# Side-chain swaps in a minibinder against a PTS EIIB type-3 domain

The target is a PTS EIIB type-3 domain-containing protein.

Target sequence: MKTVMLACSVGISTNVLVRKLQKEIIAQDIEWEVFAVPISEVKEELKQRPVDVLLIGPQSQHYKEELNNLYGEELVISTISAKDYGRMNAENVLKQLLNLL

Starting binder sequence: SEVKEFFLKVDFMTAALLPEHGKTSAEVRERVKEFVGLQQKIYKTYKKSQREGSEALAEEVRRMMDDVKDSLRELAEKYGMGDDFDRIMNN

Predicted structure:
């Protein structure tokens, strides 16, 4: 079981992507947990549960350096490309996740 | 809701402004950072307006949304994306 967290500015657009990702992982018989939080809530969420991968929306990419400094030894942190995010391309985001995990 | 739809549209528009293949102009990167901060402020004010039933706060949310929309239009037009702005934000 892998746990994937997505983060964007206030959590609205990443919930759309999460829903699409959940459909993709079910279709491929993958057992992952995928959820989204606002970028401001990432640190608190990491205290509450283990997370294997954090994907940051491209608009919040500037948070990546700080989060890597704090959690990079234990947490894989990457950014969703602007192209994949704007198109809600869950297939391509799943490929990204498979390469990271 | 109108506010939730606004946040979705801003995220789509800012994603469209960010260049492909990992390079983003310094101006666009800085402006998108500002828009993220403003979205967070608007969302906080919106939640408070709903909790308190405050028309004053609801009006402030509308003004902030309009200001963001105007600023985003100016940025989009500067980078040749005025048609994209109209399609995304004015649907």
């Amino acid at each position: 079981m892998k746990t994937v967290m997505l983060a964007c500015s206030v959590g609205i657009s990443t919930n759309v992507l999460v829903r699409k990702l959940q459909k993709e992982i079910i279709a491929q018989d993958i057992e992952w947990e995928v959820f989204a939080v606002p970028i401001s809530e990432v640190k608190e969420e990491l205290k509450q549960r283990p997370v294997d991968v954090l994907l940051i929306g491209p608009q919040s990419q500037h948070y990546k350096e700080e989060l890597n400094n704090l959690y990079g030894e234990e947490l894989v942190i990457s950014t969703i490309s602007a192209k994949d995010y704007g198109r809600m391309n869950a297939e391509n985001v799943l490929k990204q996740l498979l390469n990271l995990l | 809701s109108e506010v939730k739809e606004f946040f979705l549209k801003v995220d789509f528009m800012t994603a469209a402004l960010l260049p492909e293949h990992g390079k983003t102009s310094a101006e666009v990167r800085e402006r998108v950072k500002e828009f993220v901060g403003l979205q967070q402020k608007i969302y906080k004010t919106y939640k408070k307006s709903q909790r308190e039933g405050s028309e004053a706060l609801a009006e402030e949310v509308r003004r902030m949304m309009d200001d963001v929309k105007d600023s985003l239009r100016e940025l989009a037009e500067k980078y040749g994306m005025g048609d994209d702005f109209d399609r995304i934000m004015n649907n």

Every structure and binding outcome here comes from prediction, and none has been measured.

## The helices facing target Ser9, Ser13 and Gln59

Mutant 1 puts tyrosine in place of Val36, which sits on binder helix 2 against target Ser9 and Gln59. The model suggests that this leaves affinity far lower than before. No reliable bound arrangement emerges, so contacts cannot explain the loss. The starting design remains the incumbent, the best so far and the base for the next mutant.

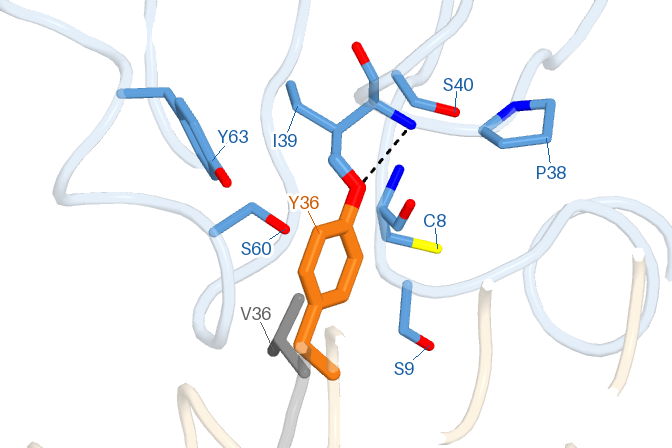
Tyrosine (orange) in place of binder Val36 (gray), with target residues in blue, including Ser9, Ile39, Ser60 and Tyr63. The close-ups each come from a single predicted structure, whose polar contacts are dashed; the discussion ignores those that don't recur across predictions.

Mutant 2 has methionine in place of Phe12 and threonine in place of Leu18, both on helix 1. Phe12 rests on target Gly86 and Met88, and Leu18 on Pro58 and Gln59. Our model estimates that the pair diminishes binding. Met12 keeps only Gly86, Thr18 merely grazes the target, and the side-chain hydrogen bond to target Gln59 passes from binder Thr14 to Asp11. Thinner packing at either site could be responsible.

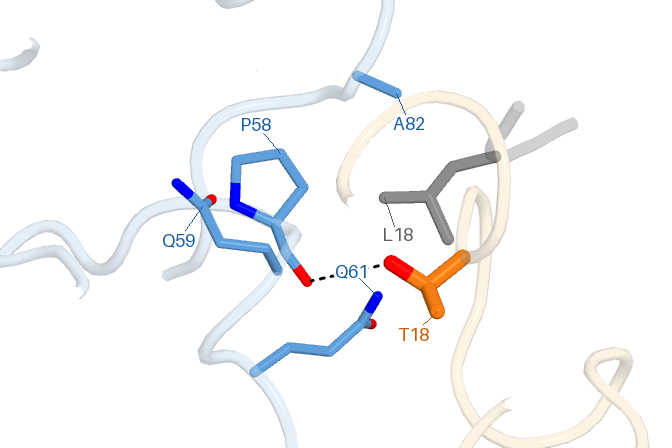
Threonine in place of binder Leu18, with target Pro58, Gln59, Gln61 and Ala82.

Mutant 3 has leucine in place of Asp11 and valine in place of Phe12. Asp11 hydrogen-bonds to target Ser13 and has a backbone hydrogen bond with Gln59, while Phe12 covers Gly86 and Met88. When these swaps are modeled, the complex is strongly destabilized. The binder cannot be placed with confidence. Losing a polar partner for Ser13 may matter, as may shrinking its hydrophobic neighbor at position 12.

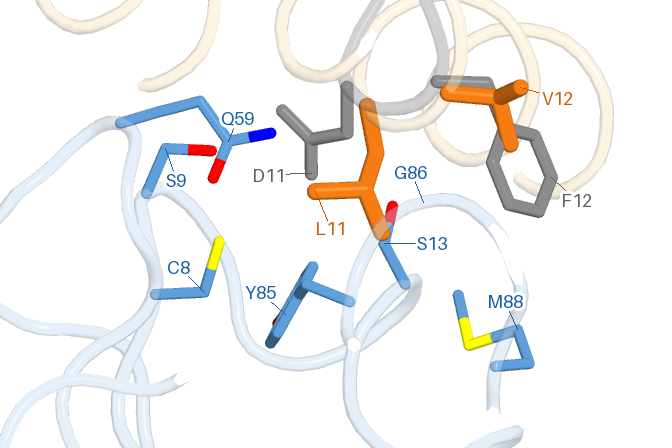
Leucine and valine in place of binder Asp11 and Phe12, with target Ser13, Gln59, Gly86 and Met88.

## Helix 1 along target Ala82 to Arg87

Mutant 4 puts glutamate in place of Pro19, which has no consistent contact with the target. As far as predicted binding goes, the swap is highly beneficial. Glu19 lies against target Lys83 and forms a salt bridge with Arg87. An acid likely suits this basic patch, and removing proline may also steady the helix. This mutant becomes the incumbent.

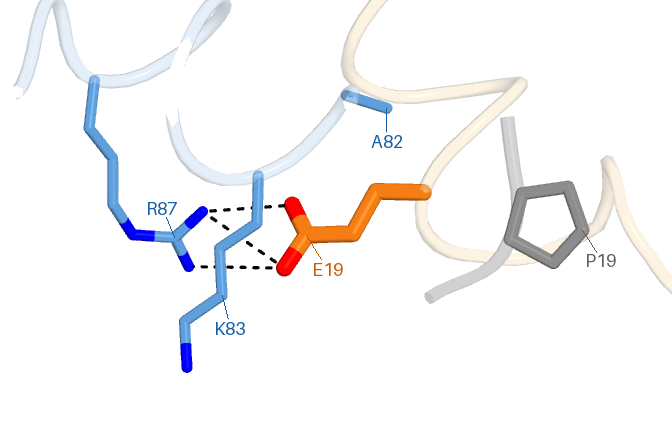
Glutamate in place of binder Pro19, with target Ala82, Lys83 and Arg87.

Mutant 5 puts tyrosine in place of Ala15, which only brushes target Gln59, Ala82, Tyr85 and Gly86. Per the model, this severely impairs recognition. Tyr15 hydrogen-bonds to target Ser13 and packs broadly, but binder Asp11 trades its backbone bond with Gln59 for a side-chain one, and helix 2 loses contacts with target Ser9 and Tyr63. The ring may wedge into a space better suited to a small residue.

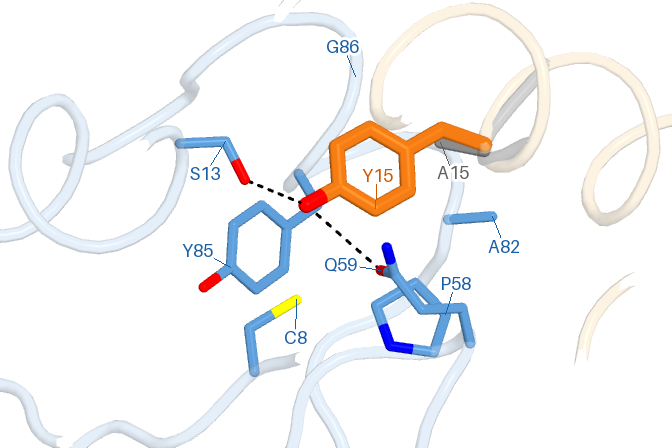
Tyrosine in place of binder Ala15, with target Ser13, Pro58, Gln59 and Tyr85.

## Around the target's Ser9 loop and Gln59 helix

Mutant 6 has leucine in place of Phe7 on helix 1 and glutamate in place of Gln39 on helix 2. Phe7 touches target Val10 and Ile12, and Gln39 hydrogen-bonds to Ser9. This variant is predicted to leave the binder better able to bind. Leu7 keeps Ile12, and Glu39 keeps the Ser9 bond. Binder Leu8 gains target Val16, binder Tyr43 gains Ile12, and binder Gln40 moves its hydrogen bond from target Tyr63 to the Ser9 backbone. The helices may be settling more snugly, though neither swap can be credited alone. Both join Glu19 in the incumbent.

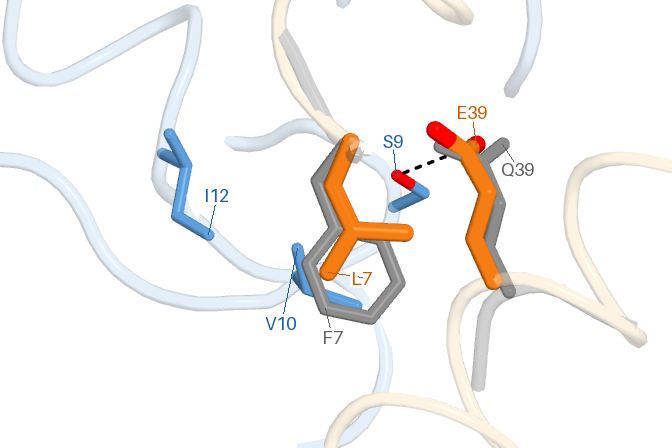
Glutamate and leucine in place of binder Gln39 and Phe7, with target Ser9, Val10 and Ile12.

Mutant 7 has histidine in place of Asp11, the partner of target Ser13, and tyrosine in place of Val32, which meets target Gln59 from helix 2. The model suggests that these leave affinity much lower. There is no trustworthy complex to inspect, so crowding by the larger rings is only a guess.

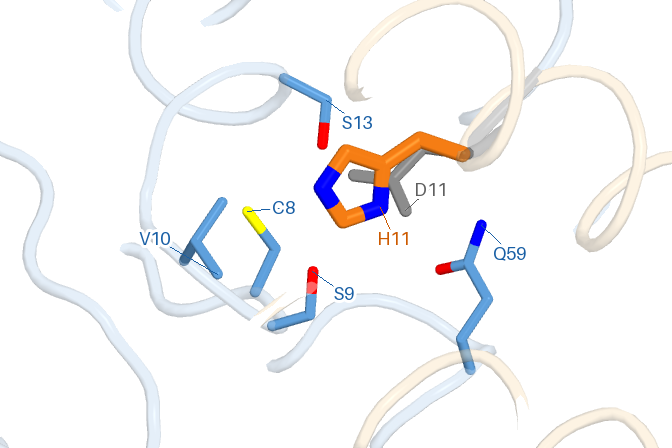
Histidine in place of binder Asp11, laid onto the earlier design's pose, with target Ser9, Ser13 and Gln59.

Mutant 8 has leucine in place of Phe12, over target Gly86 and Met88, and tyrosine in place of Val36, beside target Ser9 and Gln59. Our model estimates that the pair boosts binding, and both swaps enter the incumbent. Leu12 keeps the old contacts. Tyr36 keeps Ser9 and Gln59, extends to Cys8, Ile39, Ser60, His62 and Tyr63, and hydrogen-bonds to Ser60. Filling this site plausibly helps, yet the same tyrosine fares badly in mutant 1. Its value seems to depend on Leu12, the swaps adopted in between, or both.

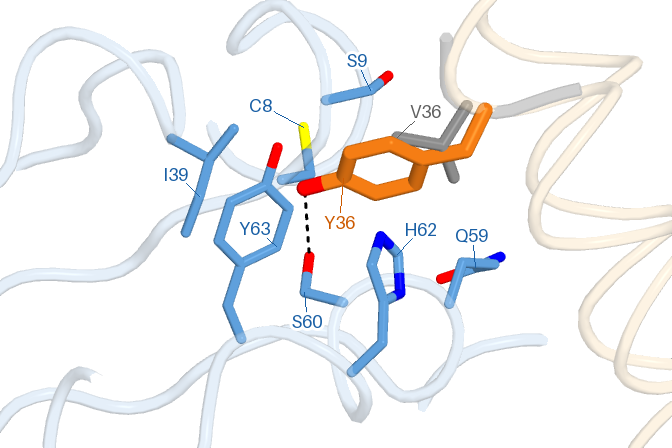
Tyrosine in place of binder Val36, with target Cys8, Ile39, Ser60, His62 and Tyr63.

Mutant 9 has phenylalanine in place of Leu7, which touches target Ile12, and leucine in place of Asp11, which bonds to target Ser13 and Gln59. When the pair is modeled, the complex is greatly destabilized, and the binder's position is uncertain. Earlier incumbents tolerate Phe7, so suspicion falls mainly on losing the aspartate.

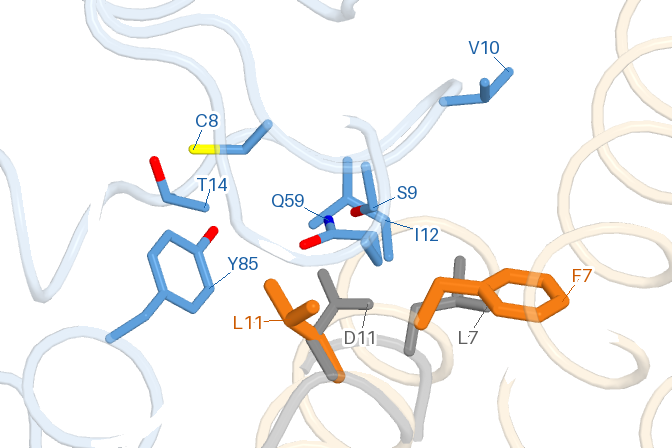
Leucine and phenylalanine in place of binder Asp11 and Leu7, with target Val10, Ile12, Gln59 and Tyr85.

Mutant 10 has leucine in place of Asp11 and asparagine in place of Tyr36, changing the hydrogen-bond partners of target Ser13 and Ser60. For predicted binding, the combination is highly detrimental. Leu11 meets target Cys8, Gln59 and Tyr85 but abandons Ser13, while Asn36 holds the Ser60 bond with less packing. The binder shifts, and its Lys4, Leu7 and Leu8 lose contacts with target Ile12 and Ser13. Asp11 may help hold helix 1 in register.

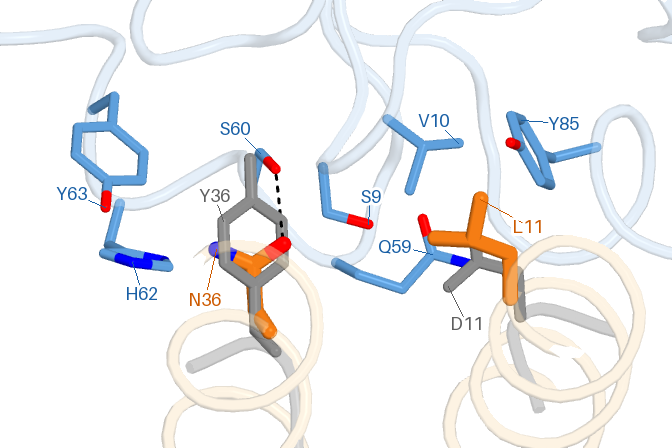
Asparagine and leucine in place of binder Tyr36 and Asp11, with target Gln59, Ser60, His62 and Tyr85.

Mutant 11 puts glutamine in place of Lys33, a helix 2 residue leaning on target His62. Per the model, this probably leaves recognition intact. Gln33 makes the same contact, so the positive charge appears dispensable. The incumbent keeps lysine.

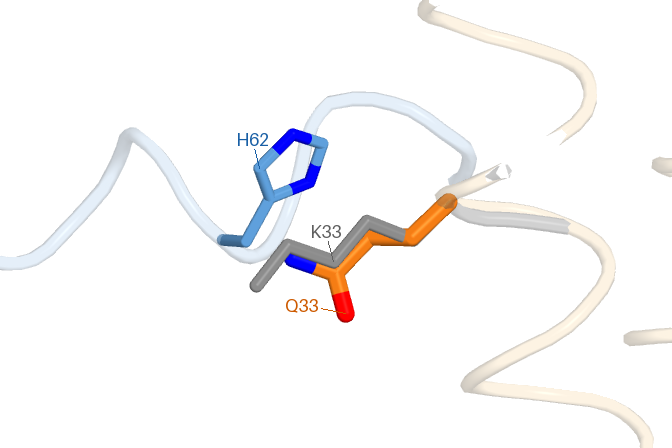
Glutamine in place of binder Lys33, with target His62.

## Packing across both binder helices

Mutant 12 puts phenylalanine in place of both Leu8, which touches target Ser13 and Val16, and Leu18, which touches Pro58 and Gln59. The variant is expected to be far less able to bind. Phe8 adds target Ile12 and Met88, and Phe18 trades Gln59 for Gln61. Meanwhile binder Leu12 loses Met88, Glu19 loses its salt bridge, and Tyr36 loses target His62. The added bulk seems to displace useful contacts.

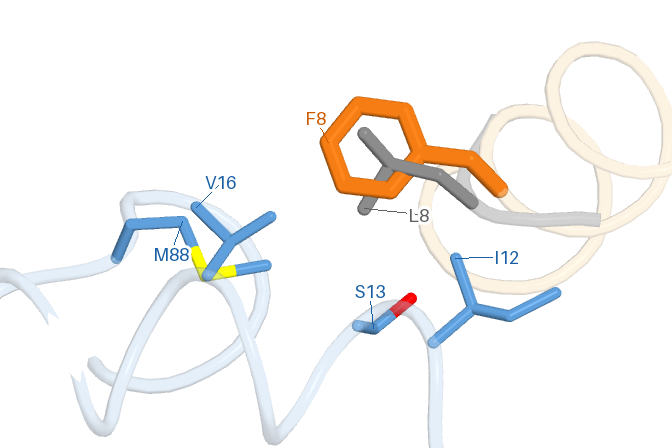
Phenylalanine in place of binder Leu8, with target Ile12, Ser13, Val16 and Met88.

Mutant 13 has arginine in place of Lys33, next to target His62, and isoleucine in place of Tyr36, which fills the site around target Ser60. The model suggests that these leave affinity lower than before. Arg33 retains His62, but Ile36 reaches only Ser9 and Gln59. The missing ring and hydroxyl are the likelier cause.

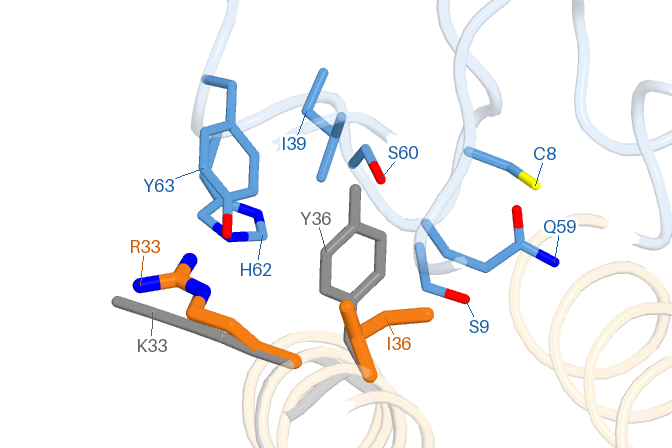
Isoleucine and arginine in place of binder Tyr36 and Lys33, with target Ser9, Gln59, Ser60 and His62.

Mutant 14 has phenylalanine in place of Glu19, which contacts target Ala82, Lys83 and Arg87, and valine in place of Tyr36, the partner of target Ser60. Our model estimates that the pair sharply diminishes binding. Phe19 still lies on Ala82 and Lys83 but cannot form the salt bridge, and Val36 touches just Ser9 and Gln59. Both losses probably contribute.

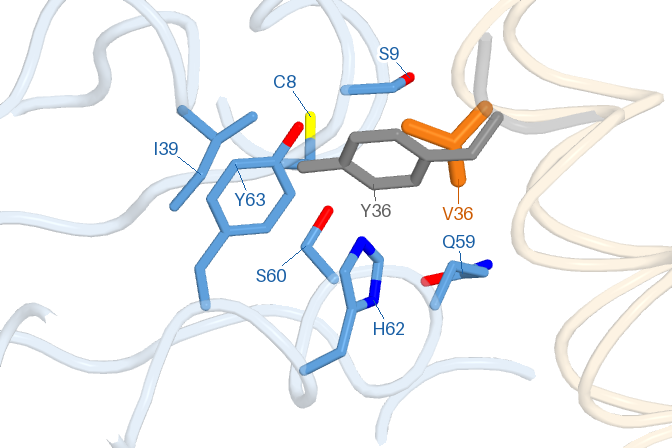
Valine in place of binder Tyr36, with target Ser9, Gln59, Ser60 and Tyr63.

Mutant 15 has methionine in place of Leu8, against target Ser13 and Val16, and isoleucine in place of Tyr36 at the Ser60 site. When these are modeled, the complex is heavily destabilized. Ile36 again reaches only Ser9 and Gln59. Met8 adds target Met88 while binder Leu12 loses it, suggesting that the longer side chain competes with its neighbor.

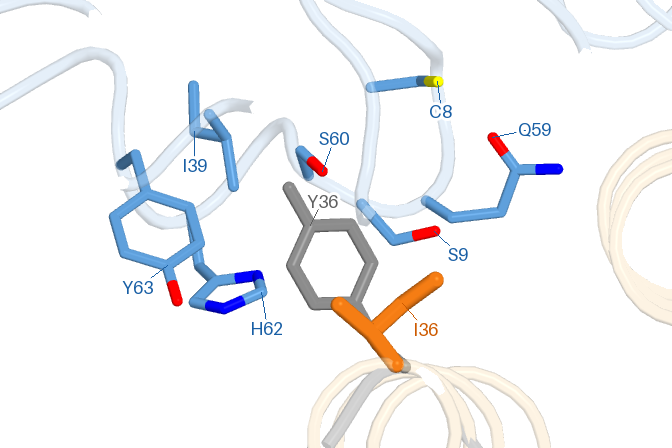
Isoleucine in place of binder Tyr36, with target Ser9, Ile39, Gln59 and Ser60.

Mutant 16 has leucine in place of Lys4, which lies along target Ile12, and serine in place of Leu12, which covers target Gly86 and Met88. As far as computed binding goes, these helix 1 swaps are very detrimental. Leu4 keeps Ile12, but Ser12 makes no lasting contact. New contacts from binder Leu8 to Ile12 and Asp11 to target Tyr85 apparently cannot compensate for uncovering the Met88 patch.

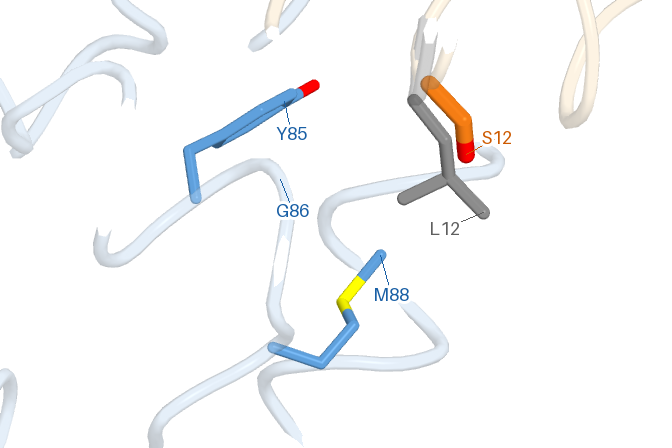
Serine in place of binder Leu12, with target Tyr85, Gly86 and Met88.

Mutant 17 has methionine in place of Leu8, beside target Ser13 and Val16, and asparagine in place of Tyr36, whose contacts include target Ile39 and Tyr63. Per the model, the pair greatly impairs recognition. Met8 keeps only Ser13, and binder Leu12 again loses target Met88. Asn36 hydrogen-bonds to target Ser9 and Ser60 but packs against Ser9 alone, hinting that hydrogen bonds cannot replace the ring's surface.

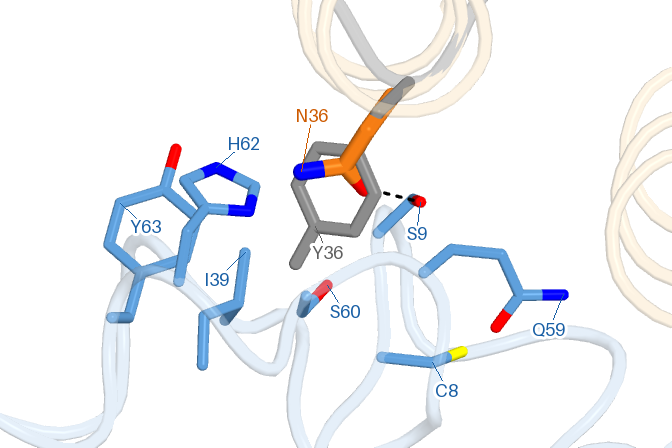
Asparagine in place of binder Tyr36, with target Ser9, Ile39, Ser60 and Tyr63.

Mutant 18 has tyrosine in place of Glu39, which hydrogen-bonds to target Ser9, and alanine in place of Tyr43, which covers target Val10 and Ile12 from helix 2. The variant is predicted to be much less able to bind. It yields no dependable complex, leaving open whether bulk at 39 or lost packing at 43 matters more.

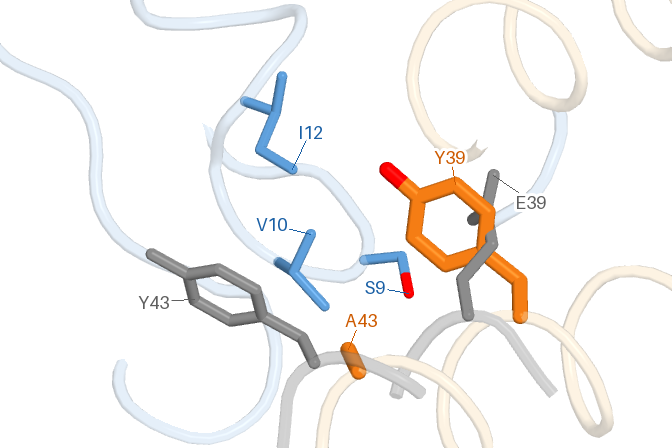
Tyrosine and alanine in place of binder Glu39 and Tyr43, with target Ser9, Val10 and Ile12.

## The whole interface

The best design is mutant 8, carrying Leu7, Leu12, Glu19, Tyr36 and Glu39. Its interface is modeled with confidence, and it is predicted to bind far better than the start.

Final binder sequence: SEVKEFLLKVDLMTAALLEEHGKTSAEVRERVKEFYGLEQKIYKTYKKSQREGSEALAEEVRRMMDDVKDSLRELAEKYGMGDDFDRIMNN

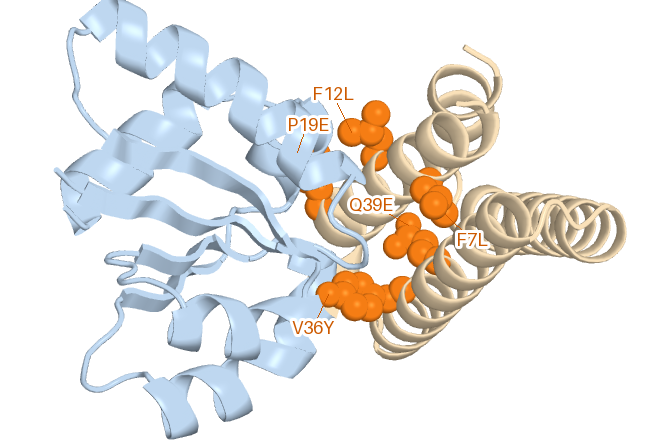
The final complex, with the target pale blue, the binder pale orange and side chains that differ from the start as orange spheres.

On binder helix 1, the predictions favor aspartate at 11 to bond with target Ser13, and glutamate at 19 beside target Lys83 and Arg87, the only gain traced to a single swap. Around these they favor leucines: at 7 and 8 against target Ile12, Ser13 and Val16, at 12 over Gly86 and Met88, and at 18 on Pro58 and Gln59. Binder Thr14 adds a hydrogen bond to Gln59, and Ala15 seems best kept small.

On helix 2, they favor tyrosine at 36, combining broad packing with a bond to target Ser60, though only in the company of the other adopted swaps. Binder Glu39 supplies a polar partner for target Ser9, and Tyr43 covers target Val10 and Ile12. Position 33 accepts lysine or glutamine.

The predictions disfavor tyrosine at 15, along with combinations that replace Asp11 or Glu19, put phenylalanine or methionine at 8, or leave short side chains at 12, 18, 36 or 43. Most of that evidence comes from paired swaps, so individual blame is uncertain. Extra contacts from a larger side chain appear to be a poor trade when they dislodge those of its neighbors.